# Substitutions in a minibinder against a putative bacterial chitinase

The target is a putative bacterial chitinase, possibly just one domain of it: MLKTLTRDEVLVIMPRADKRVDRFLPYINKYAKEYGVDTTLRMAHFLAQVAHESGELQYRRELASGMKYEGRKDLGNTHKGDGPKYKGRGLIQITGRHNYALISKDLGVNFEEYPEWLEQDEWAVASAFWFWKRNSLNTFADRDDIVTATKRINGGTNGLAERKAYLAKAKKVFKL

The starting design is a 64-residue minibinder: ERLPPEEARRVARDLIRRFREARRRGTIEAHGRRFADLYLFYKEQGEAALVEFLADPPDYYRHL

The two are predicted to dock like this:
Amino acid sequence: MLKTLTRDEVLVIMPRADKRVDRFLPYINKYAKEYGVDTTLRMAHFLAQVAHESGELQYRRELASGMKYEGRKDLGNTHKGDGPKYKGRGLIQITGRHNYALISKDLGVNFEEYPEWLEQDEWAVASAFWFWKRNSLNTFADRDDIVTATKRINGGTNGLAERKAYLAKAKKVFKL
Amino acid sequence: ERLPPEEARRVARDLIRRFREARRRGTIEAHGRRFADLYLFYKEQGEAALVEFLADPPDYYRHL
């Protein structure tokens, strides 16, 4: 059973997170339990991916406009303006009208009308765990399969070396 | 700490050179999410906006 993650453990894995750890850590511990990220191996994989995706908890919204997502039927972006409206937000970059609608229903918060709310500390964390469970990423974490987990997250192996480096740090911290 | 204007311009010019090379090779996405996001920002907002952004970027966008 995973013990409560500590500030010092997170800072070893994500040293550039600095004081931002204090903002996110309570939510990480809360939602890890809720979403079944409840072994050290699962948490190690989760933290590695989040570290990469969020720049060590610095980045919670895409910089570009989101126009690249306009009209993407696979994202449900079938209304004018949907690309920018539903661009990537949260610690793992929830993207697209379909996903915004699903997470709104699952968390009971109207992100579909107020997409910027996914940038808030609690929802940035909760959405990462929501995405994790929805994509069955524990399955790949249990097999220590960061390559497949990465492909599931971004459709390829972008940043794989960095994700592996974060995973190695997390494994060391958790004595895996 | 904010870069002086001439240094920010130099950093931006180097990055734009890398964008052009990556575009020519069809490798923008292969450089990773960070690089691709910045490339689209540059295409959308232009060089002046990129210079201003790079003068004091979040750590996530440093050392690409």

Much of the site is a target loop running from Gly55 to Gly66. Helical residues such as Arg23, His52, Glu53, Lys68 and Tyr69 lie around it, and other loops supply Gln93, Thr95 and Asn158. All structures and binding outcomes here are computed predictions, not measurements. Each mutant is compared with the parent sequence, meaning the best design up to that point.

## E44D

The E44D mutant is expected to be a weaker binder than the starting design. Aspartate keeps the negative charge in the binder's third helix but is one methylene shorter. Lost reach could be the problem, though neither design is placed on the target reliably enough to check.

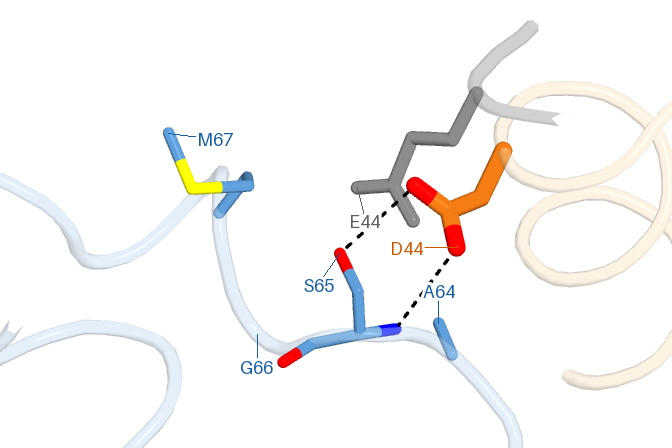
E44D is shown with the old side chain in gray, the new one in orange, and target Ala64, Ser65, Gly66 and Met67 in blue. Dashes in these pictures mark polar contacts in a single prediction; the text goes by what most predictions agree on, which may be fewer bonds.

## A30Q, L38M and F41K

Together, A30Q, L38M and F41K are predicted to be harmful. Again there is no dependable binding geometry to explain the result. Trading an aromatic ring for a charged lysine is the most drastic chemical change, but any of the three could contribute.

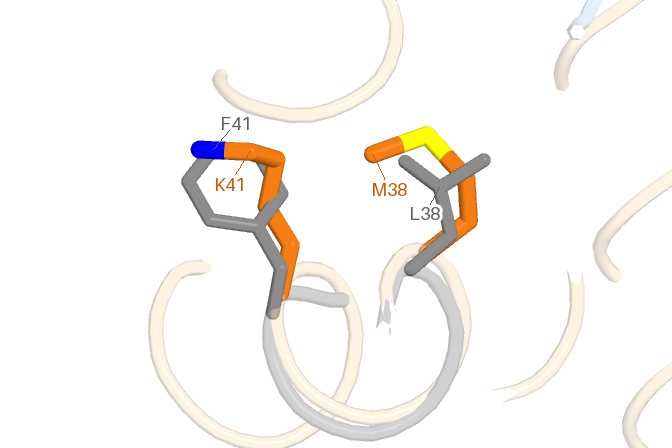
F41K and L38M are shown with the old binder laid onto the new pose, and no target residue near enough to draw.

## Y61F

Y61F is predicted to stabilize the complex, and this mutant becomes the parent sequence. The binder now takes a defined position, with Phe61 in its C-terminal loop resting against target Leu63. Only a hydroxyl has been removed, which suggests that a fully nonpolar ring suits this hydrophobic spot better.

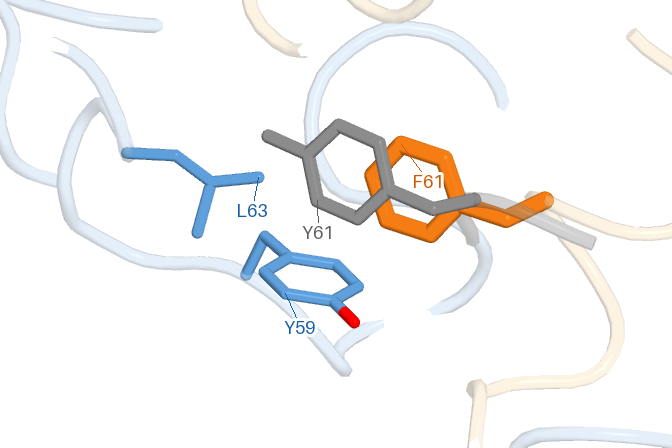
Y61F is shown beside target Tyr59 and Leu63.

## R34Q, L40D and Y60M

Adding R34Q, L40D and Y60M is predicted to be helpful, and all three are carried forward. Binder Arg34 only grazes target His52, Gly55 and Tyr59, whereas Gln34 hydrogen bonds to the His52 backbone and lies against Tyr59. Binder Leu40 already touches target Lys68, and Asp40 keeps that contact while adding a salt bridge.

In the binder's loop, Tyr60 contacts target Gly55. The more flexible Met60 also reaches target Gln58 and Tyr59, and its backbone hydrogen bonds to Gln58. Each substitution offers a plausible gain, so none can take sole credit.

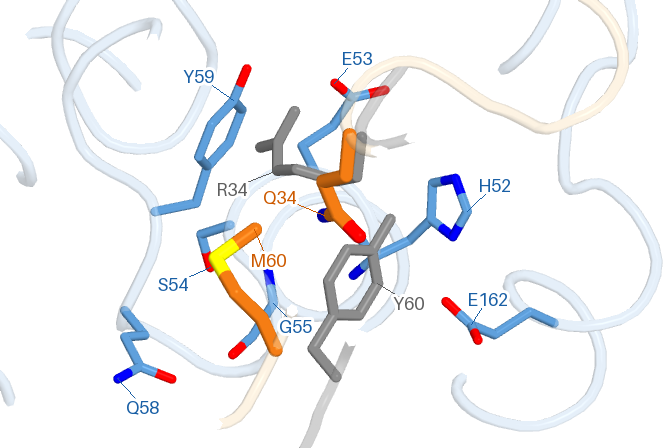
Y60M and R34Q are shown with target residues including His52, Gly55, Gln58 and Tyr59.

## E29D, E44S and F61M

With E29D, E44S and F61M, the design is expected to be a much weaker binder, and its placement becomes uncertain. In the parent sequence, the Glu29 backbone hydrogen bonds to target Asn158, and binder Phe61 now leans on target Tyr59. Binder Glu44 hydrogen bonds to both the side chain and backbone of target Ser65. A serine may be too short to make those bonds, and methionine lacks the flat face of a ring.

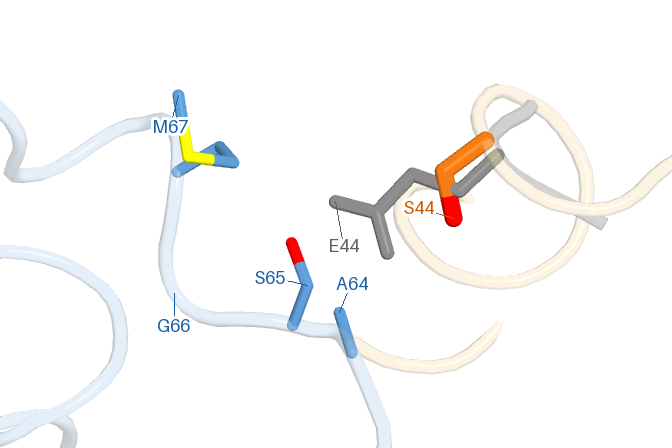
E44S is shown near target Ala64, Ser65, Gly66 and Met67, with the mutant laid onto the earlier design's pose.

## E29I, D37Y and D59L

The combination of E29I, D37Y and D59L is predicted to destabilize the complex severely, leaving no reliable arrangement. Binder Asp37 normally nestles against the target loop, hydrogen bonding to Tyr59 and to the backbone of Leu63 and Ala64. A bulky tyrosine probably cannot fit the same way. Binder Glu29 and Asp59 bond through their backbones, so the cost of changing their side chains is less obvious.

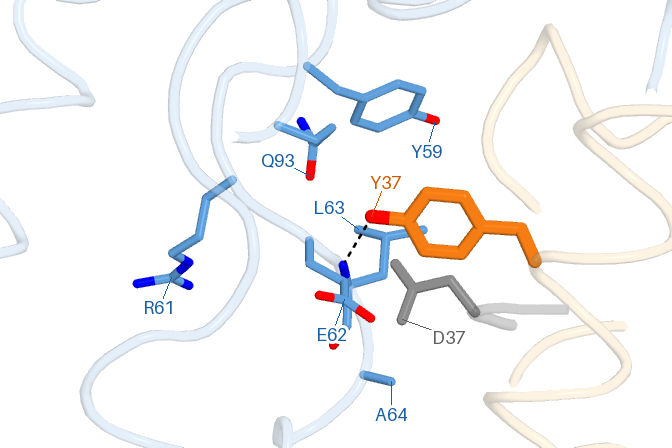
D37Y is shown among target residues including Tyr59, Glu62, Leu63 and Ala64.

## D37N

On its own, D37N is predicted to be very harmful. Binder Asn37 still touches target Leu63 and bonds to its backbone, but the hydrogen bonds to target Tyr59 and Ala64 disappear. The binder shifts: its Arg33 leaves target Glu62 and Tyr69 for Glu53 and His52, and its Glu29 loses the bond to target Asn158.

Neutralizing Asp37 might look attractive, since it sits near the negative charge of target Glu62. However, asparagine replaces an acceptor oxygen with a donor NH2 group. The likely lesson is that this loop needs both carboxylate oxygens as acceptors, even at the price of some repulsion.

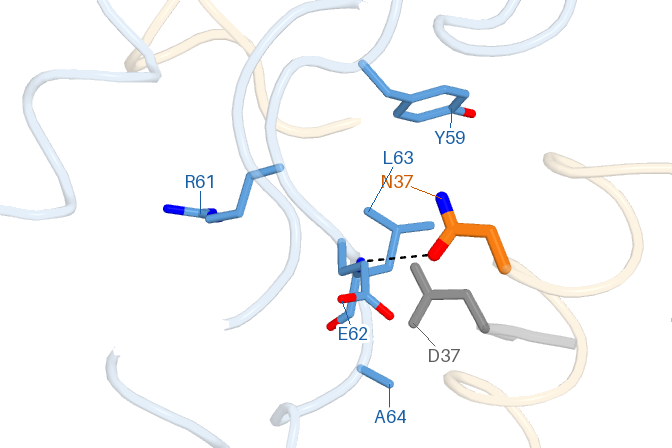
D37N is shown with target Tyr59, Arg61, Glu62, Leu63 and Ala64.

## R33M, D37Y and P58D

The mutant carrying R33M, D37Y and P58D is expected to be a far weaker binder, with no trustworthy docking. In the parent sequence, Arg33 forms a salt bridge with target Glu62 and hydrogen bonds to target Tyr69 and Thr95, which methionine cannot reproduce. The binder also gives up its Asp37 carboxylate and the Pro58 ring that touches target Gln58, so several causes are possible.

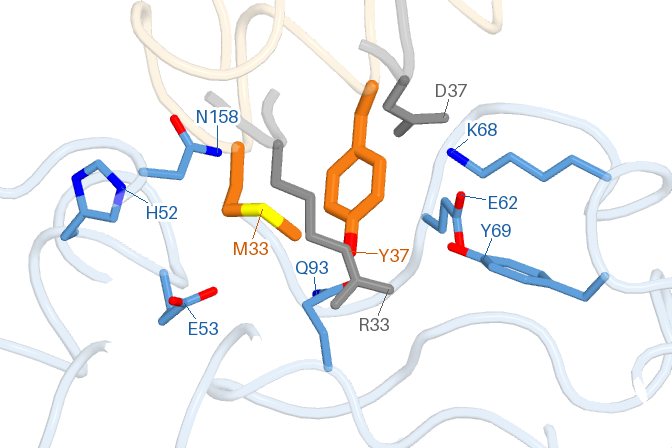
D37Y and R33M are shown with target residues including Glu53, Glu62, Tyr69 and Gln93.

## D37E, D59L and F61A

D37E, D59L and F61A are jointly predicted to be strongly harmful, and the binder no longer settles in a clear position. Glutamate retains the charge of binder Asp37, but its extra length may misplace the carboxylate. Alanine removes the binder ring that meets target Tyr59. Neither effect can be separated from that of D59L.

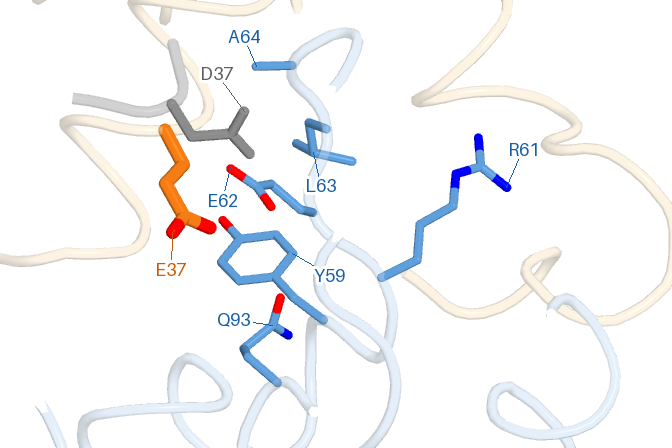
D37E is shown against target residues including Tyr59, Glu62, Leu63 and Ala64.

## E29D, L38Y and F41K

Introducing E29D, L38Y and F41K is predicted to destabilize the complex greatly. The mutant's contacts cannot be read reliably, but in the parent sequence Phe41 presses on target Leu63 while Leu38 just brushes it. Lysine would put a charge beside that hydrophobic side chain. Both mutants containing F41K so far fare poorly, which fits this explanation without proving it.

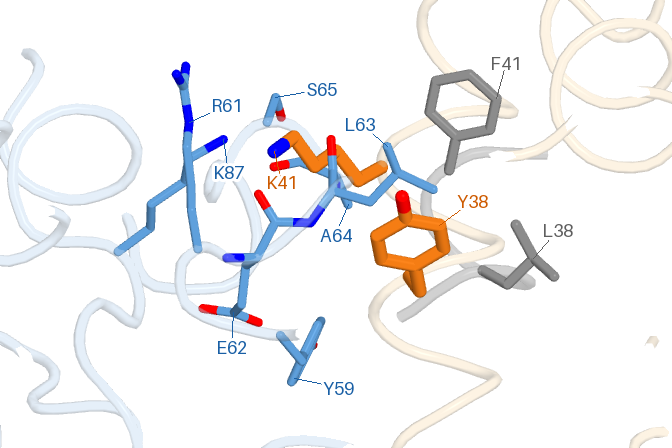
F41K and L38Y are shown near target Tyr59, Leu63 and Ala64, with the mutant laid onto the earlier design's pose.

## E29Q, Q34M and F41L

The E29Q, Q34M and F41L mutant is expected to be a weaker binder. Its Met34 still meets target Tyr59 but lacks glutamine's hydrogen bond to the target His52 backbone. Binder Gln29 only skims target Asn158, and binder residues 59 and 60 lose their backbone bonds to target Gln58. Target Leu63 stays covered, by binder Leu41 and now Leu38, so the cost may lie in the lost hydrogen bonds or in the smaller side chain at position 41.

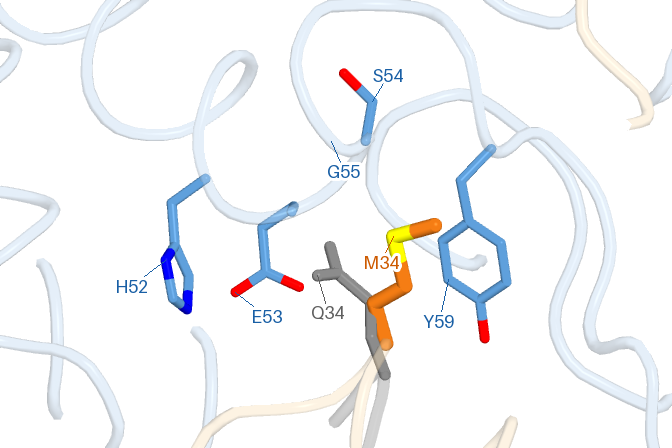
Q34M is shown with target His52, Glu53, Ser54, Gly55 and Tyr59.

## A30S

A30S is predicted to be harmless but no improvement, so it is not kept. Alanine at this position in the binder's second helix hardly reaches target Asn158, and serine adds only a glancing contact with target Gly159. Meanwhile, binder Arg33 trades its bonds to target Glu62, Tyr69 and Thr95 for a salt bridge with Glu53. That suggests the similar switch in D37N does not by itself explain that mutant's large loss.

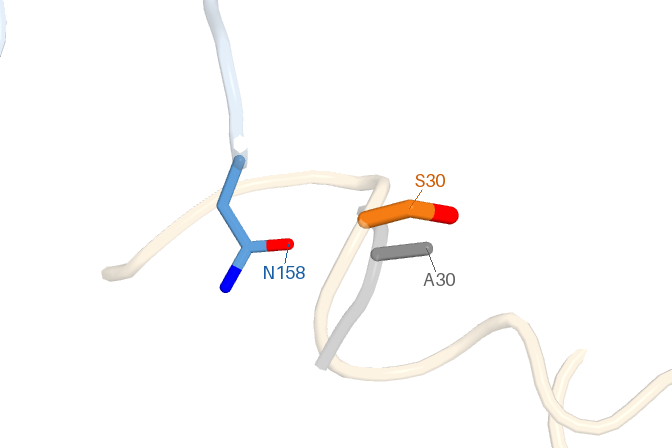
A30S is shown next to target Asn158.

## R33M, D37S and M60V

Combining R33M, D37S and M60V is predicted to be highly harmful, and no convincing complex emerges. The binder loses its Arg33 charge and Asp37 carboxylate together, and a serine hydroxyl is unlikely to replace the aspartate's hydrogen bond network. Short, branched valine may also fail to cover target Gly55, Gln58 and Tyr59 as binder Met60 does.

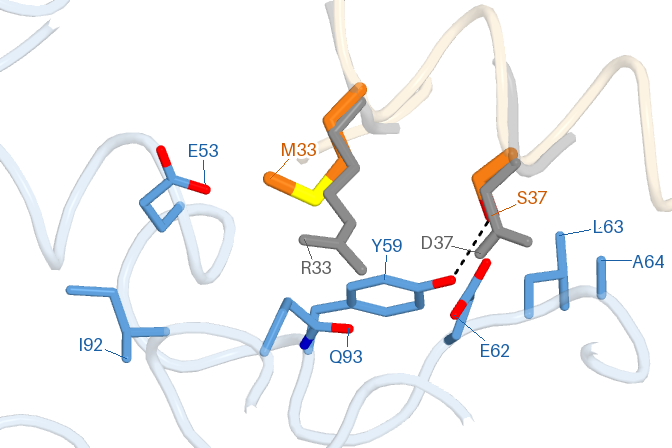
R33M and D37S are shown with target residues including Tyr59, Glu62, Leu63 and Gln93.

## D59E

D59E is predicted to leave the stability of the complex about the same, and the parent sequence stays. The backbone bond from binder Asp59 to target Gln58 gives way to faint contacts between Glu59 and target Arg16 and Gln58. Binder Arg33 again moves to target Glu53. Either acid appears acceptable at this loop position.

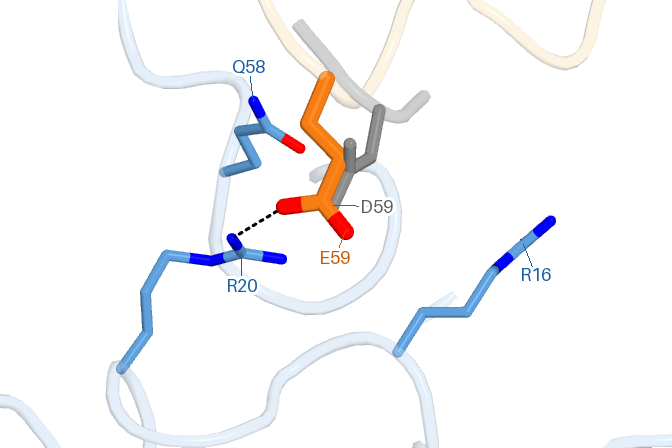
D59E is shown near target Arg16, Arg20 and Gln58.

## A30E, D37P and F41L

After A30E, D37P and F41L, the design is expected to be a much weaker binder, and it cannot be positioned with confidence. Proline is the natural suspect, because it removes the carboxylate of binder Asp37 and tends to distort a helix. The new charge near target Asn158 and the smaller side chain against target Leu63 could also matter.

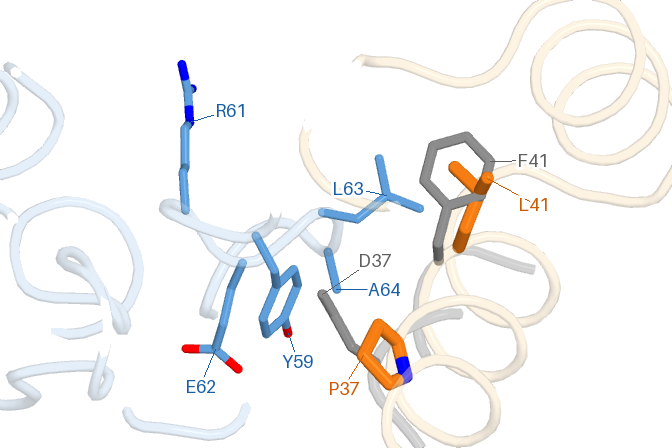
D37P and F41L are shown by target Tyr59, Glu62, Leu63 and Ala64, with the mutant laid onto the earlier design's pose.

## R10E, R13E and L38F

R10E, R13E and L38F are predicted to stabilize the complex greatly, and all three are kept. Where binder Leu38 scarcely reaches target Leu63, the larger Phe38 packs against it. In the binder's loop, Asp59 gains a salt bridge with target Arg23, while Met60 and Phe61 gain contacts with target Arg60 and Arg61, respectively. The hydrogen bonds to target Asn158 and His52 are lost, as is binder Pro58's contact with target Gln58.

Better burial of target Leu63 is an appealing explanation, but L38F is not tested alone. Positions 10 and 13 in the binder's first helix make no lasting target contact before or after. Reversing their charges might still help indirectly, near a site with several arginines.

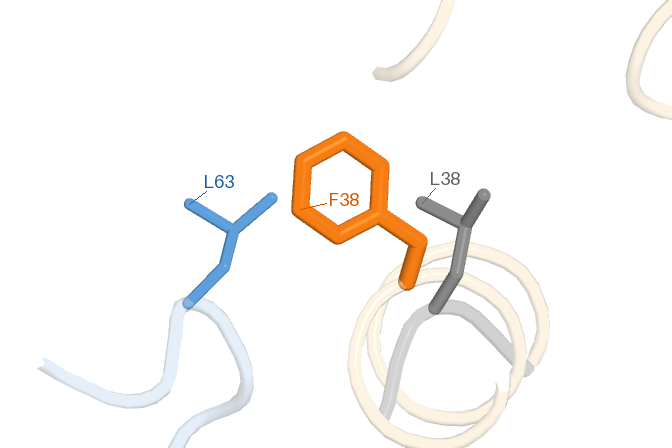
L38F is shown beside target Leu63.

## The final design

The best design overall carries R10E, R13E, R34Q, L38F, L40D, Y60M and Y61F. It is expected to be a far stronger binder than the starting design, and its interface is predicted with confidence.

Its sequence is: ERLPPEEAREVAEDLIRRFREARRRGTIEAHGRQFADFYDFYKEQGEAALVEFLADPPDMFRHL

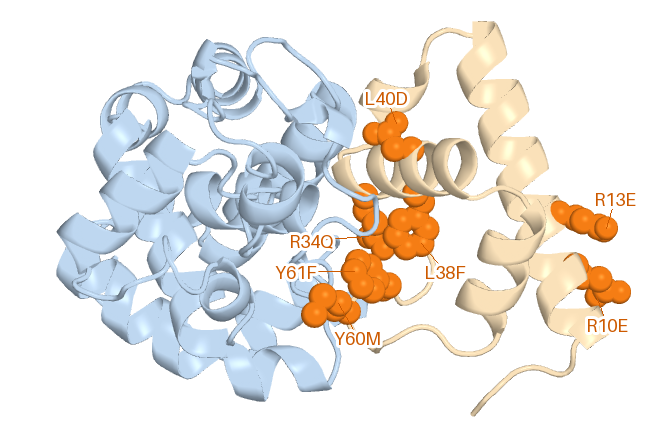
The whole final complex is shown with the target in pale blue, the binder in pale orange, and side chains that differ from the start as orange spheres.

## What this target wants from a binder

The predictions favor a binder that holds the target loop with its third helix and C-terminal tail. The clearest preference is for aspartate at binder position 37, hydrogen bonding to target Tyr59 and the backbone of Leu63 and Ala64. Even asparagine is predicted to be very harmful there.

They also favor a nonpolar, aromatic shell around target Leu63, supplied by binder Phe38, Phe41, Phe53 and Phe61. Of these, only the preference for phenylalanine over tyrosine at position 61 is tested in isolation. Nearby, binder Gln34 rests on target Tyr59, and flexible Met60 lies against target Arg60 and Arg61.

Around this core, the favored design pairs binder Arg33 with target Glu62, binder Asp40 with target Lys68, and binder Asp59 with target Arg23. A full-length glutamate at binder position 44 reaches target Ser65. Serine at binder position 30 and glutamate at 59 appear tolerated in the parent sequence where they are tried.

The predictions argue against replacing binder Asp37 or shortening Glu44. On the weaker evidence of combined substitutions, they also discourage removing binder Arg33, putting lysine at position 41, or giving up the ring at position 61.